Nanobody variants against the FDX-ACB domain of phenylalanine-tRNA ligase

The target was the FDX-ACB domain of the phenylalanine-tRNA ligase beta subunit from Thermotoga maritima.

Target sequence: PRFPAVRRDISFLLPKGFESVKIIELFKKSGGDLVEEVGVFDIYEGKGIPENMVSVTLYVVFRHPERTLTDEEVNKIFEEMVQKAEREFGIRRR

Starting nanobody, numbered sequentially along the chain: EVQLVESGGGVVQPGGSLRLSCAASGFTVSDDALYWYRQAAGIERELIARILRDGSTRYVDSVKGRFTISRDNSENTMYLQMNSLRAEDTGLYYCAKIDLSDRYTPGDFIWGQGTLVTVSS

Folding the sequences together gives this model.
Amino acid sequence: PRFPAVRRDISFLLPKGFESVKIIELFKKSGGDLVEEVGVFDIYEGKGIPENMVSVTLYVVFRHPERTLTDEEVNKIFEEMVQKAEREFGIRRR
Amino acid sequence: EVQLVESGGGVVQPGGSLRLSCAASGFTVSDDALYWYRQAAGIERELIARILRDGSTRYVDSVKGRFTISRDNSENTMYLQMNSLRAEDTGLYYCAKIDLSDRYTPGDFIWGQGTLVTVSS
Repeated sequence: PRFPAVRRDISFLLPKGFESVKIIELFKKSGGDLVEEVGVFDIYEGKGIPENMVSVTLYVVFRHPERTLTDEEVNKIFEEMVQKAEREFGIRRR
Repeated sequence: EVQLVESGGGVVQPGGSLRLSCAASGFTVSDDALYWYRQAAGIERELIARILRDGSTRYVDSVKGRFTISRDNSENTMYLQMNSLRAEDTGLYYCAKIDLSDRYTPGDFIWGQGTLVTVSS
């Protein structure tokens, strides 16, 4: 019996060859026990993406074992996770 | 204005060594992730090494164990120590960073001009 999950997606503009797994690991660490799953949803390189870069979209699934998460609290945690990745890896969300 | 200037390229025999420099201005080298790319004739630039803000490094397999990236804050410069050079290492070497000047706009790379490394017998 589980309380509802909340999913958020985020796209980063990354250098080709950047290890997406570093971002996944940071998200798991910074989101702690509320993060049930993190993965890559999409990789895009084409029109609108600078040479030597790719757009990588990650998804994060949040769930609490004992209660329903509100969108507000998830948005706050998610924003902090994203800002930390931008700072630590010198990258920007799209 | 952020600028990157590479130097240290030259002609060297196989098995030799070179140290490339990437002098930075407009930011502190330890505050951002920095990248080394190389470009052989007729080929797209390829990422060969990078150093993150926390100092962690990663290398592509073809240079792993031979190249070492480092930073010197007192000179505001990133370095690439290249040992055991091979003919296939010949190319134009660039340092780069992502433009982080606007928090809400996806950044593009800021590149240096490149420094030529030629490995020939």

All structures and binding outcomes were computed, not measured.

The starting nanobody served as the first reference. Leu100→Phe altered a CDR3 residue that lay against the target's Gly90, Ile91 and Arg92, with a backbone hydrogen bond to the arginine. With this substitution, the binder's predicted hold loosened. No reliable complex emerged, so it is only an inference that the ring fitted this loop less well than leucine.

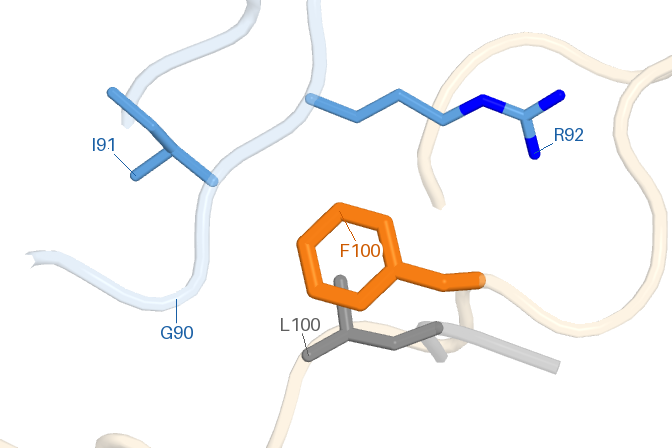
Leu100→Phe, with the old side chain in gray, the new one in orange, and target residues Gly90, Ile91 and Arg92 in blue. The close-ups each come from a single predicted structure, whose polar contacts are dashed; a bond that most other predictions lack is treated as absent in the text.

Arg53→Tyr replaced a CDR2 arginine that touched the target's Arg87 despite their shared positive charge. The complex was predicted to form less readily. The variant could not be placed with confidence, leaving it unexplained why removing an apparent repulsion did not help.

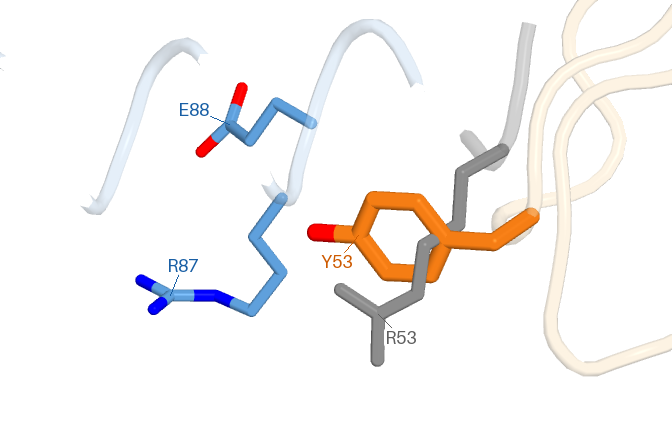
Arg53→Tyr beside target residues Arg87 and Glu88.

Ala33→Pro changed a CDR1 residue that just grazed the target's Phe89 and Gly90. Once it was introduced, the modelled interaction weakened. The binding geometry was uncertain, but proline restricts the backbone and lacks an amide hydrogen, so it may have distorted the loop.

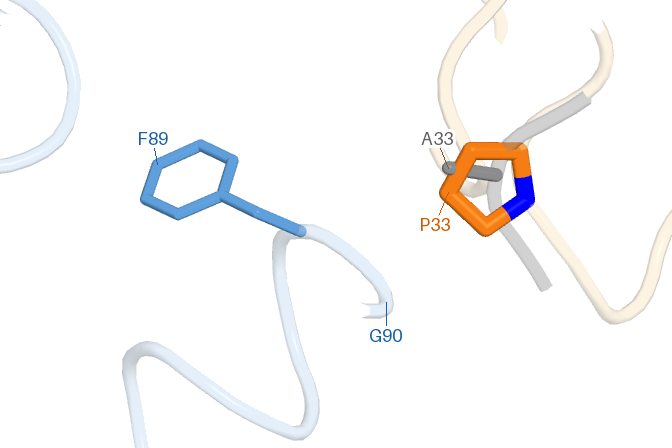
Ala33→Pro beside target residues Phe89 and Gly90.

Arg50→Tyr + Gly107→Pro involved two loops. In CDR2, Arg50 formed a salt bridge with the target's Glu19 but also sat near its Lys22, while Gly107 in CDR3 only brushed the target's Leu13, Met53 and Arg92. The predicted effect was a tighter hold, and this variant became the reference.

Tyr50 rested against the target's Phe18, and Pro107 against its Leu13 and Arg92. The binder's Arg53 and Asp54 gained backbone hydrogen bonds with target Glu88, while its Tyr37, Arg58 and Pro106 lost contacts. Better nonpolar packing and a stiffer CDR3 were both plausible causes, but this variant did not separate them.

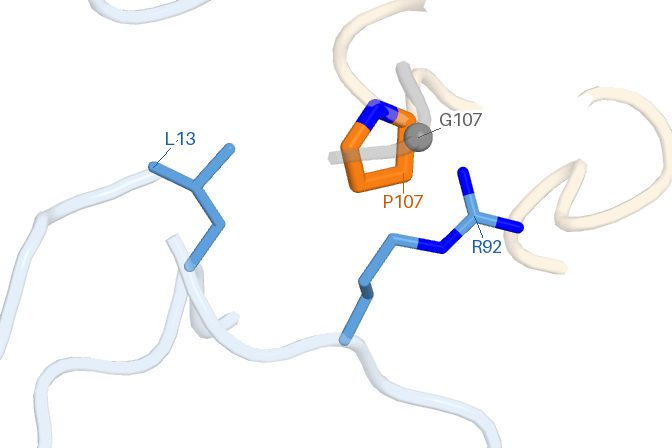
Gly107→Pro with target residues Leu13 and Arg92.

Next came Asp32→Leu + Tyr35→Val + Asp54→Glu. In CDR1, Asp32 had no consistent partner, whereas Tyr35 leaned on the target's Pro15 and hydrogen-bonded to the backbone of its Phe89. Asp54 in CDR2 lay against target Glu88, acid beside acid. This variant was expected to bind far less avidly than the reference, and it had no well-defined binding mode. Loss of the tyrosine's ring and hydroxyl was a likely contributor, though not an isolated one.

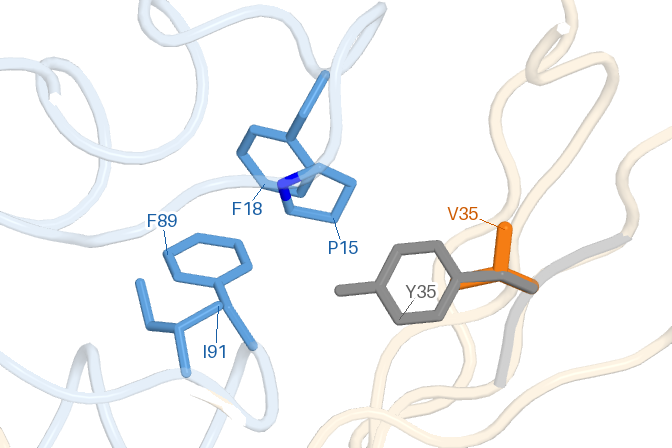
Tyr35→Val, laid onto the earlier design's pose, with target residues Pro15, Phe18, Phe89 and Ile91.

Pro107→Trp + Phe109→Leu changed two CDR3 residues. The proline contacted the target's Leu13 and Arg92, and the phenylalanine its Pro15, Asn52 and Met53. For the binder carrying both, the computed association was strongly disfavored relative to the reference. No dependable structure resulted. Tryptophan may have been too bulky for the proline's place, but either substitution could have contributed.

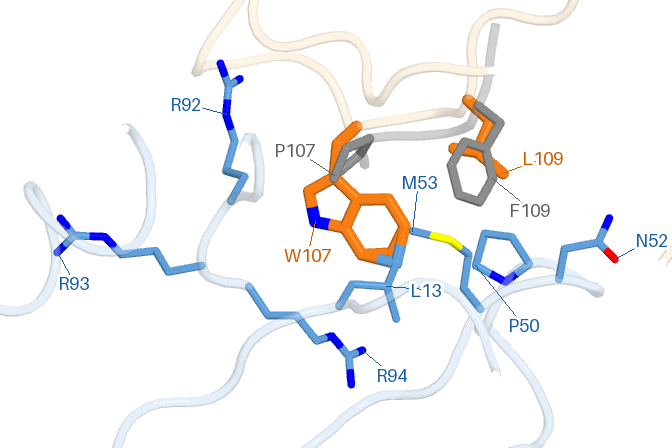
Pro107→Trp + Phe109→Leu among target residues including Leu13, Asn52, Met53 and Arg92.

Asp54→Ser removed the CDR2 carboxylate next to the target's Glu88, with which the aspartate shared a backbone hydrogen bond. With serine there, the predicted hold tightened, and the variant became the reference. Ser54 kept that bond and added another hydrogen bond to Glu88, which the binder's Leu52 now touched as well. A small neutral donor had probably turned a repulsion into an attraction.

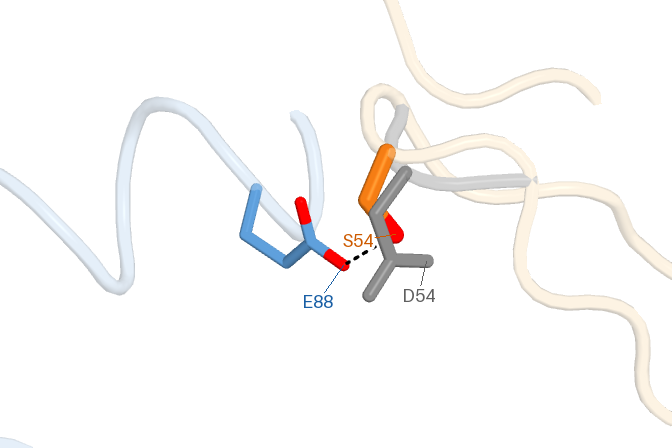
Asp54→Ser beside target residue Glu88.

Arg58→Glu reversed the charge of a CDR2 residue lying against the target's positively charged Lys22. The complex was predicted to form more readily, and the substitution was carried forward. Glu58 stayed against the lysine and formed a salt bridge with it, the most likely source of the gain. In the framework, Tyr37 also picked up a hydrogen bond to the backbone of target Lys16.

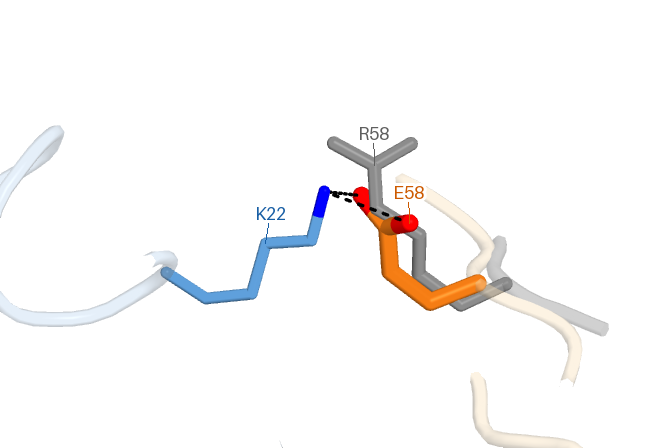
Arg58→Glu beside target residue Lys22.

Asp108→Ile put a branched hydrocarbon in CDR3 where aspartate had rested on the target's Pro50. Once it was made, the computed interaction weakened. Ile108 lost that contact and only skimmed target Met53, although the binder's Leu100 gained contact with target Gly90. The added hydrophobic surface apparently found little to bury itself against.

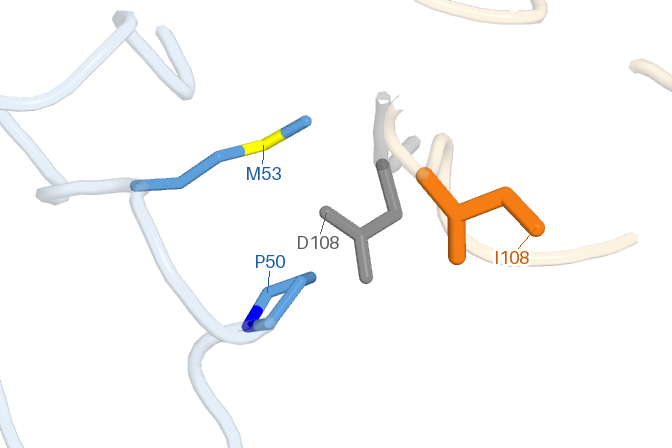
Asp108→Ile with target residues Pro50 and Met53.

Tyr35→Arg replaced the CDR1 tyrosine that met the target's Pro15 and bonded to the backbone of its Phe89. The modelled effect was a far looser hold. The binder's position could no longer be established. Presumably a flexible, charged side chain was a poor substitute for an aromatic ring on this largely nonpolar patch.

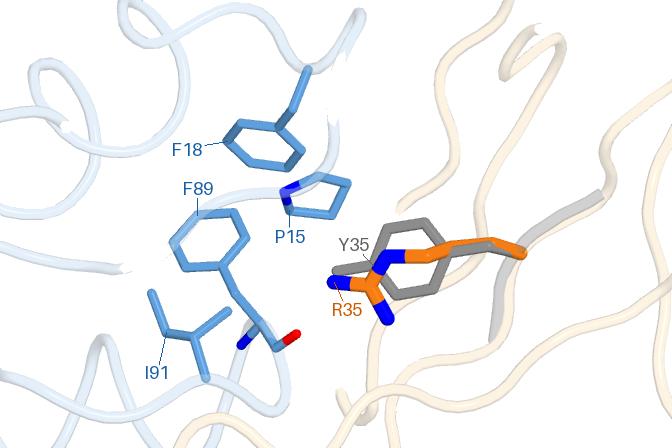
Tyr35→Arg, laid onto the earlier design's pose, with target residues Pro15, Phe18, Phe89 and Ile91.

Ile98→Met exchanged one hydrophobic residue for another where CDR3 touched the target's Pro15 and Met53. The variant was expected to bind less avidly than the reference. Methionine still met Met53 but traded Pro15 for the target's Ile91. The binder also lost the Tyr37 bond to target Lys16 and the Pro106 contact with target Pro50, suggesting that the longer, unbranched chain shifted how it sat.

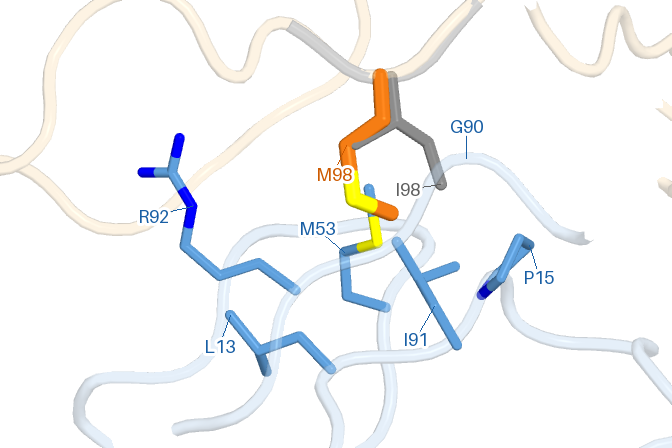
Ile98→Met among target residues including Pro15, Met53 and Ile91.

Leu52→Ile + Leu100→Trp + Arg103→Pro spanned CDR2 and CDR3. Leu52 touched the target's Glu88 and Phe89, Leu100 lay along its Ile91 and Arg92, and Arg103 sat near that same arginine. For this binder, predicted association was heavily disfavored relative to the reference. No trustworthy arrangement was found. A second poor result with a ring at position 100 suggested crowding, although the other two substitutions could have shared the blame.

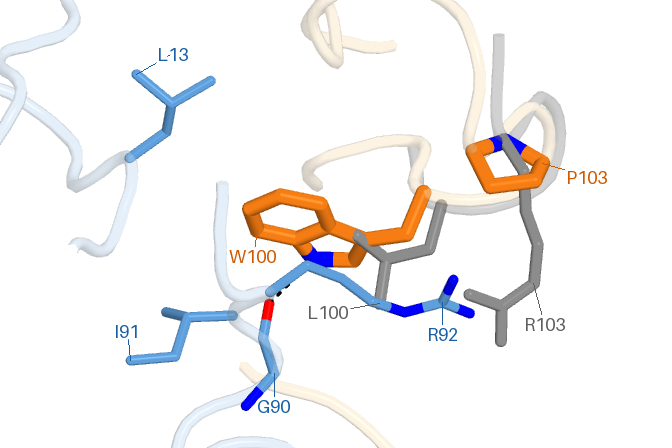
Leu100→Trp + Arg103→Pro with target residues Leu13, Gly90, Ile91 and Arg92.

Leu100→Tyr + Pro106→Val changed the same leucine together with a CDR3 proline that contacted the target's Pro50. With this pair, the computed hold loosened greatly. The new contacts could not be determined. The result again fitted a site unsuited to aromatic side chains at position 100, though losing the proline may also have made the loop more mobile.

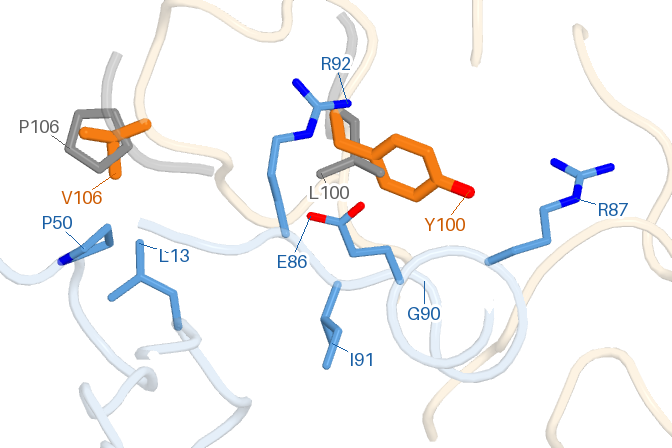
Leu100→Tyr + Pro106→Val among target residues including Pro50, Gly90, Ile91 and Arg92.

Asp102→Lys reversed the charge of a CDR3 residue that had a backbone hydrogen bond to the target's Arg92. The complex was expected to form less readily. That bond survived, and the binder's Leu100 gained contact with target Gly90, so the contacts did not account for the loss. Longer-range repulsion from Arg92 was one possibility.

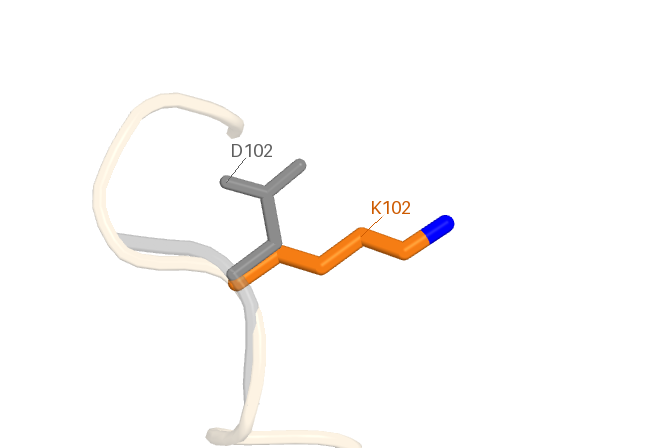
Asp102→Lys, with no target residue close enough to be drawn.

Ser101→Glu added an acid at a CDR3 position in only glancing contact with the target's Arg92. Once it was introduced, the predicted interaction weakened. Glutamate made the same marginal contact and no salt bridge, while the binder's Leu100 again reached target Gly90. Nothing in these contacts explained the decline.

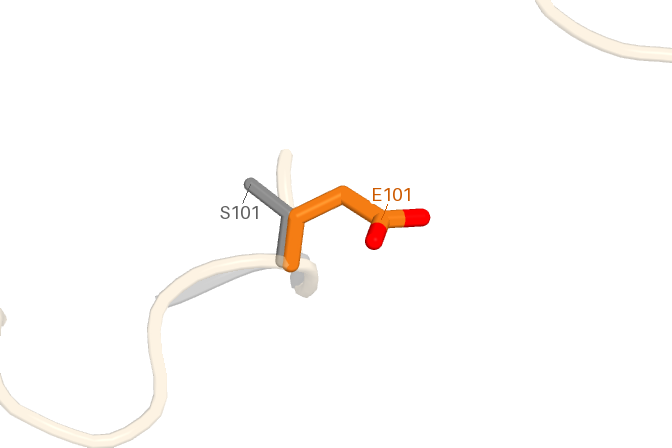
Ser101→Glu, with no target residue near enough to appear.

Ala33→Val + Arg53→Pro + Phe109→Leu altered all three CDRs. Ala33 by now rested on the target's Phe89. Arg53 touched the target's Arg87 and Glu88, with a main-chain hydrogen bond to the latter, and Phe109 covered its Pro15, Asn52 and Met53. The predicted effect was a tighter hold, and the variant became the reference.

Val33 stayed on Phe89, Pro53 left Arg87 and only grazed Glu88, and Leu109 retained Pro15 and Asn52. The binder's Asp108 gained hydrogen bonds to the target's Glu51 and Asn52, while its Tyr35 and Ser54 lost theirs to Phe89 and Glu88, respectively. The new bonds and the relief of charge repulsion may have outweighed those losses, but no single substitution could be credited.

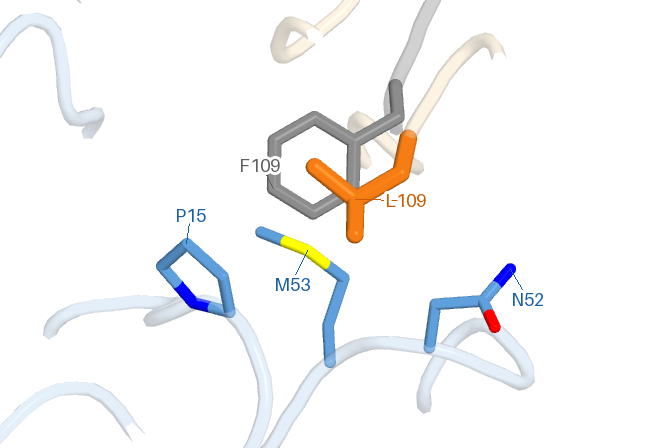
Phe109→Leu with target residues Pro15, Asn52 and Met53.

Tyr50→Arg restored the starting CDR2 residue in place of the ring that lay on the target's Phe18. For this binder, computed association was strongly disfavored relative to the reference. It had no settled placement, but lost aromatic packing and a positive charge near target Lys22 were likely causes. This single substitution showed that Tyr50 mattered in its own right, at least in this background.

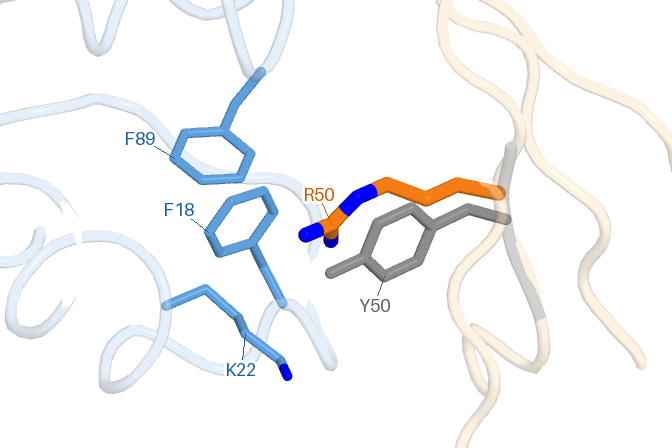
Tyr50→Arg with target residues Phe18, Lys22 and Phe89.

The best design overall therefore carried Ala33→Val + Arg50→Tyr + Arg53→Pro + Asp54→Ser + Arg58→Glu + Gly107→Pro + Phe109→Leu. It was predicted to bind far better than the start, with a confidently modelled interface.

Final sequence: EVQLVESGGGVVQPGGSLRLSCAASGFTVSDDVLYWYRQAAGIERELIAYILPSGSTEYVDSVKGRFTISRDNSENTMYLQMNSLRAEDTGLYYCAKIDLSDRYTPPDLIWGQGTLVTVSS

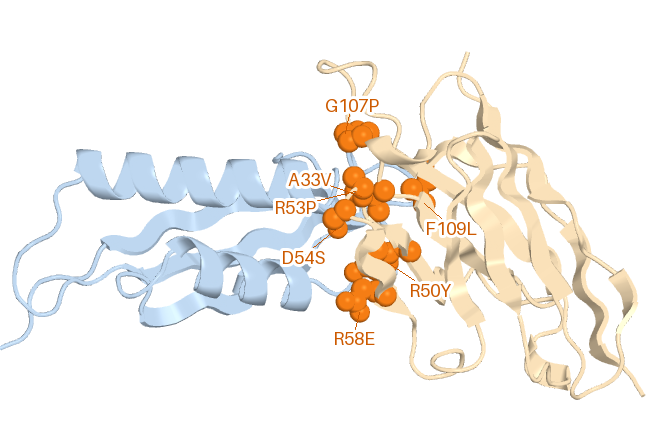
The whole final complex, with the target in pale blue, the binder in pale orange and the side chains that differ from the start as orange spheres.

Taken together, the predictions favored a binder that covered the target's nonpolar residues with closely fitting side chains. Tyrosines at binder positions 35 and 50, against target Pro15 and Phe18, had the strongest support. Isoleucine was preferred at 98, on target Pro15 and Met53, and leucine at 100, along target Arg92. The best model also placed Val33 and Leu52 on target Phe89, Pro107 on target Leu13 and Arg92, and Leu109 on target Pro15 and Asn52, although none of these choices was tested alone. Framework residues Tyr37, Leu47 and Trp111 contributed contacts but were never varied.

Among the polar positions, the predictions favored an acid at 58 to pair with target Lys22, a small neutral residue at 54 near target Glu88, and aspartate at 108 against the target loop from Pro50 to Asn52. They also favored leaving the binder's Ser101 and Asp102 alone. They argued against arginine at 35 or 50, aromatic rings at 100, proline at 33, tyrosine at 53, methionine at 98 and isoleucine at 108, and against facing the target's Lys22 or Glu88 with a like charge.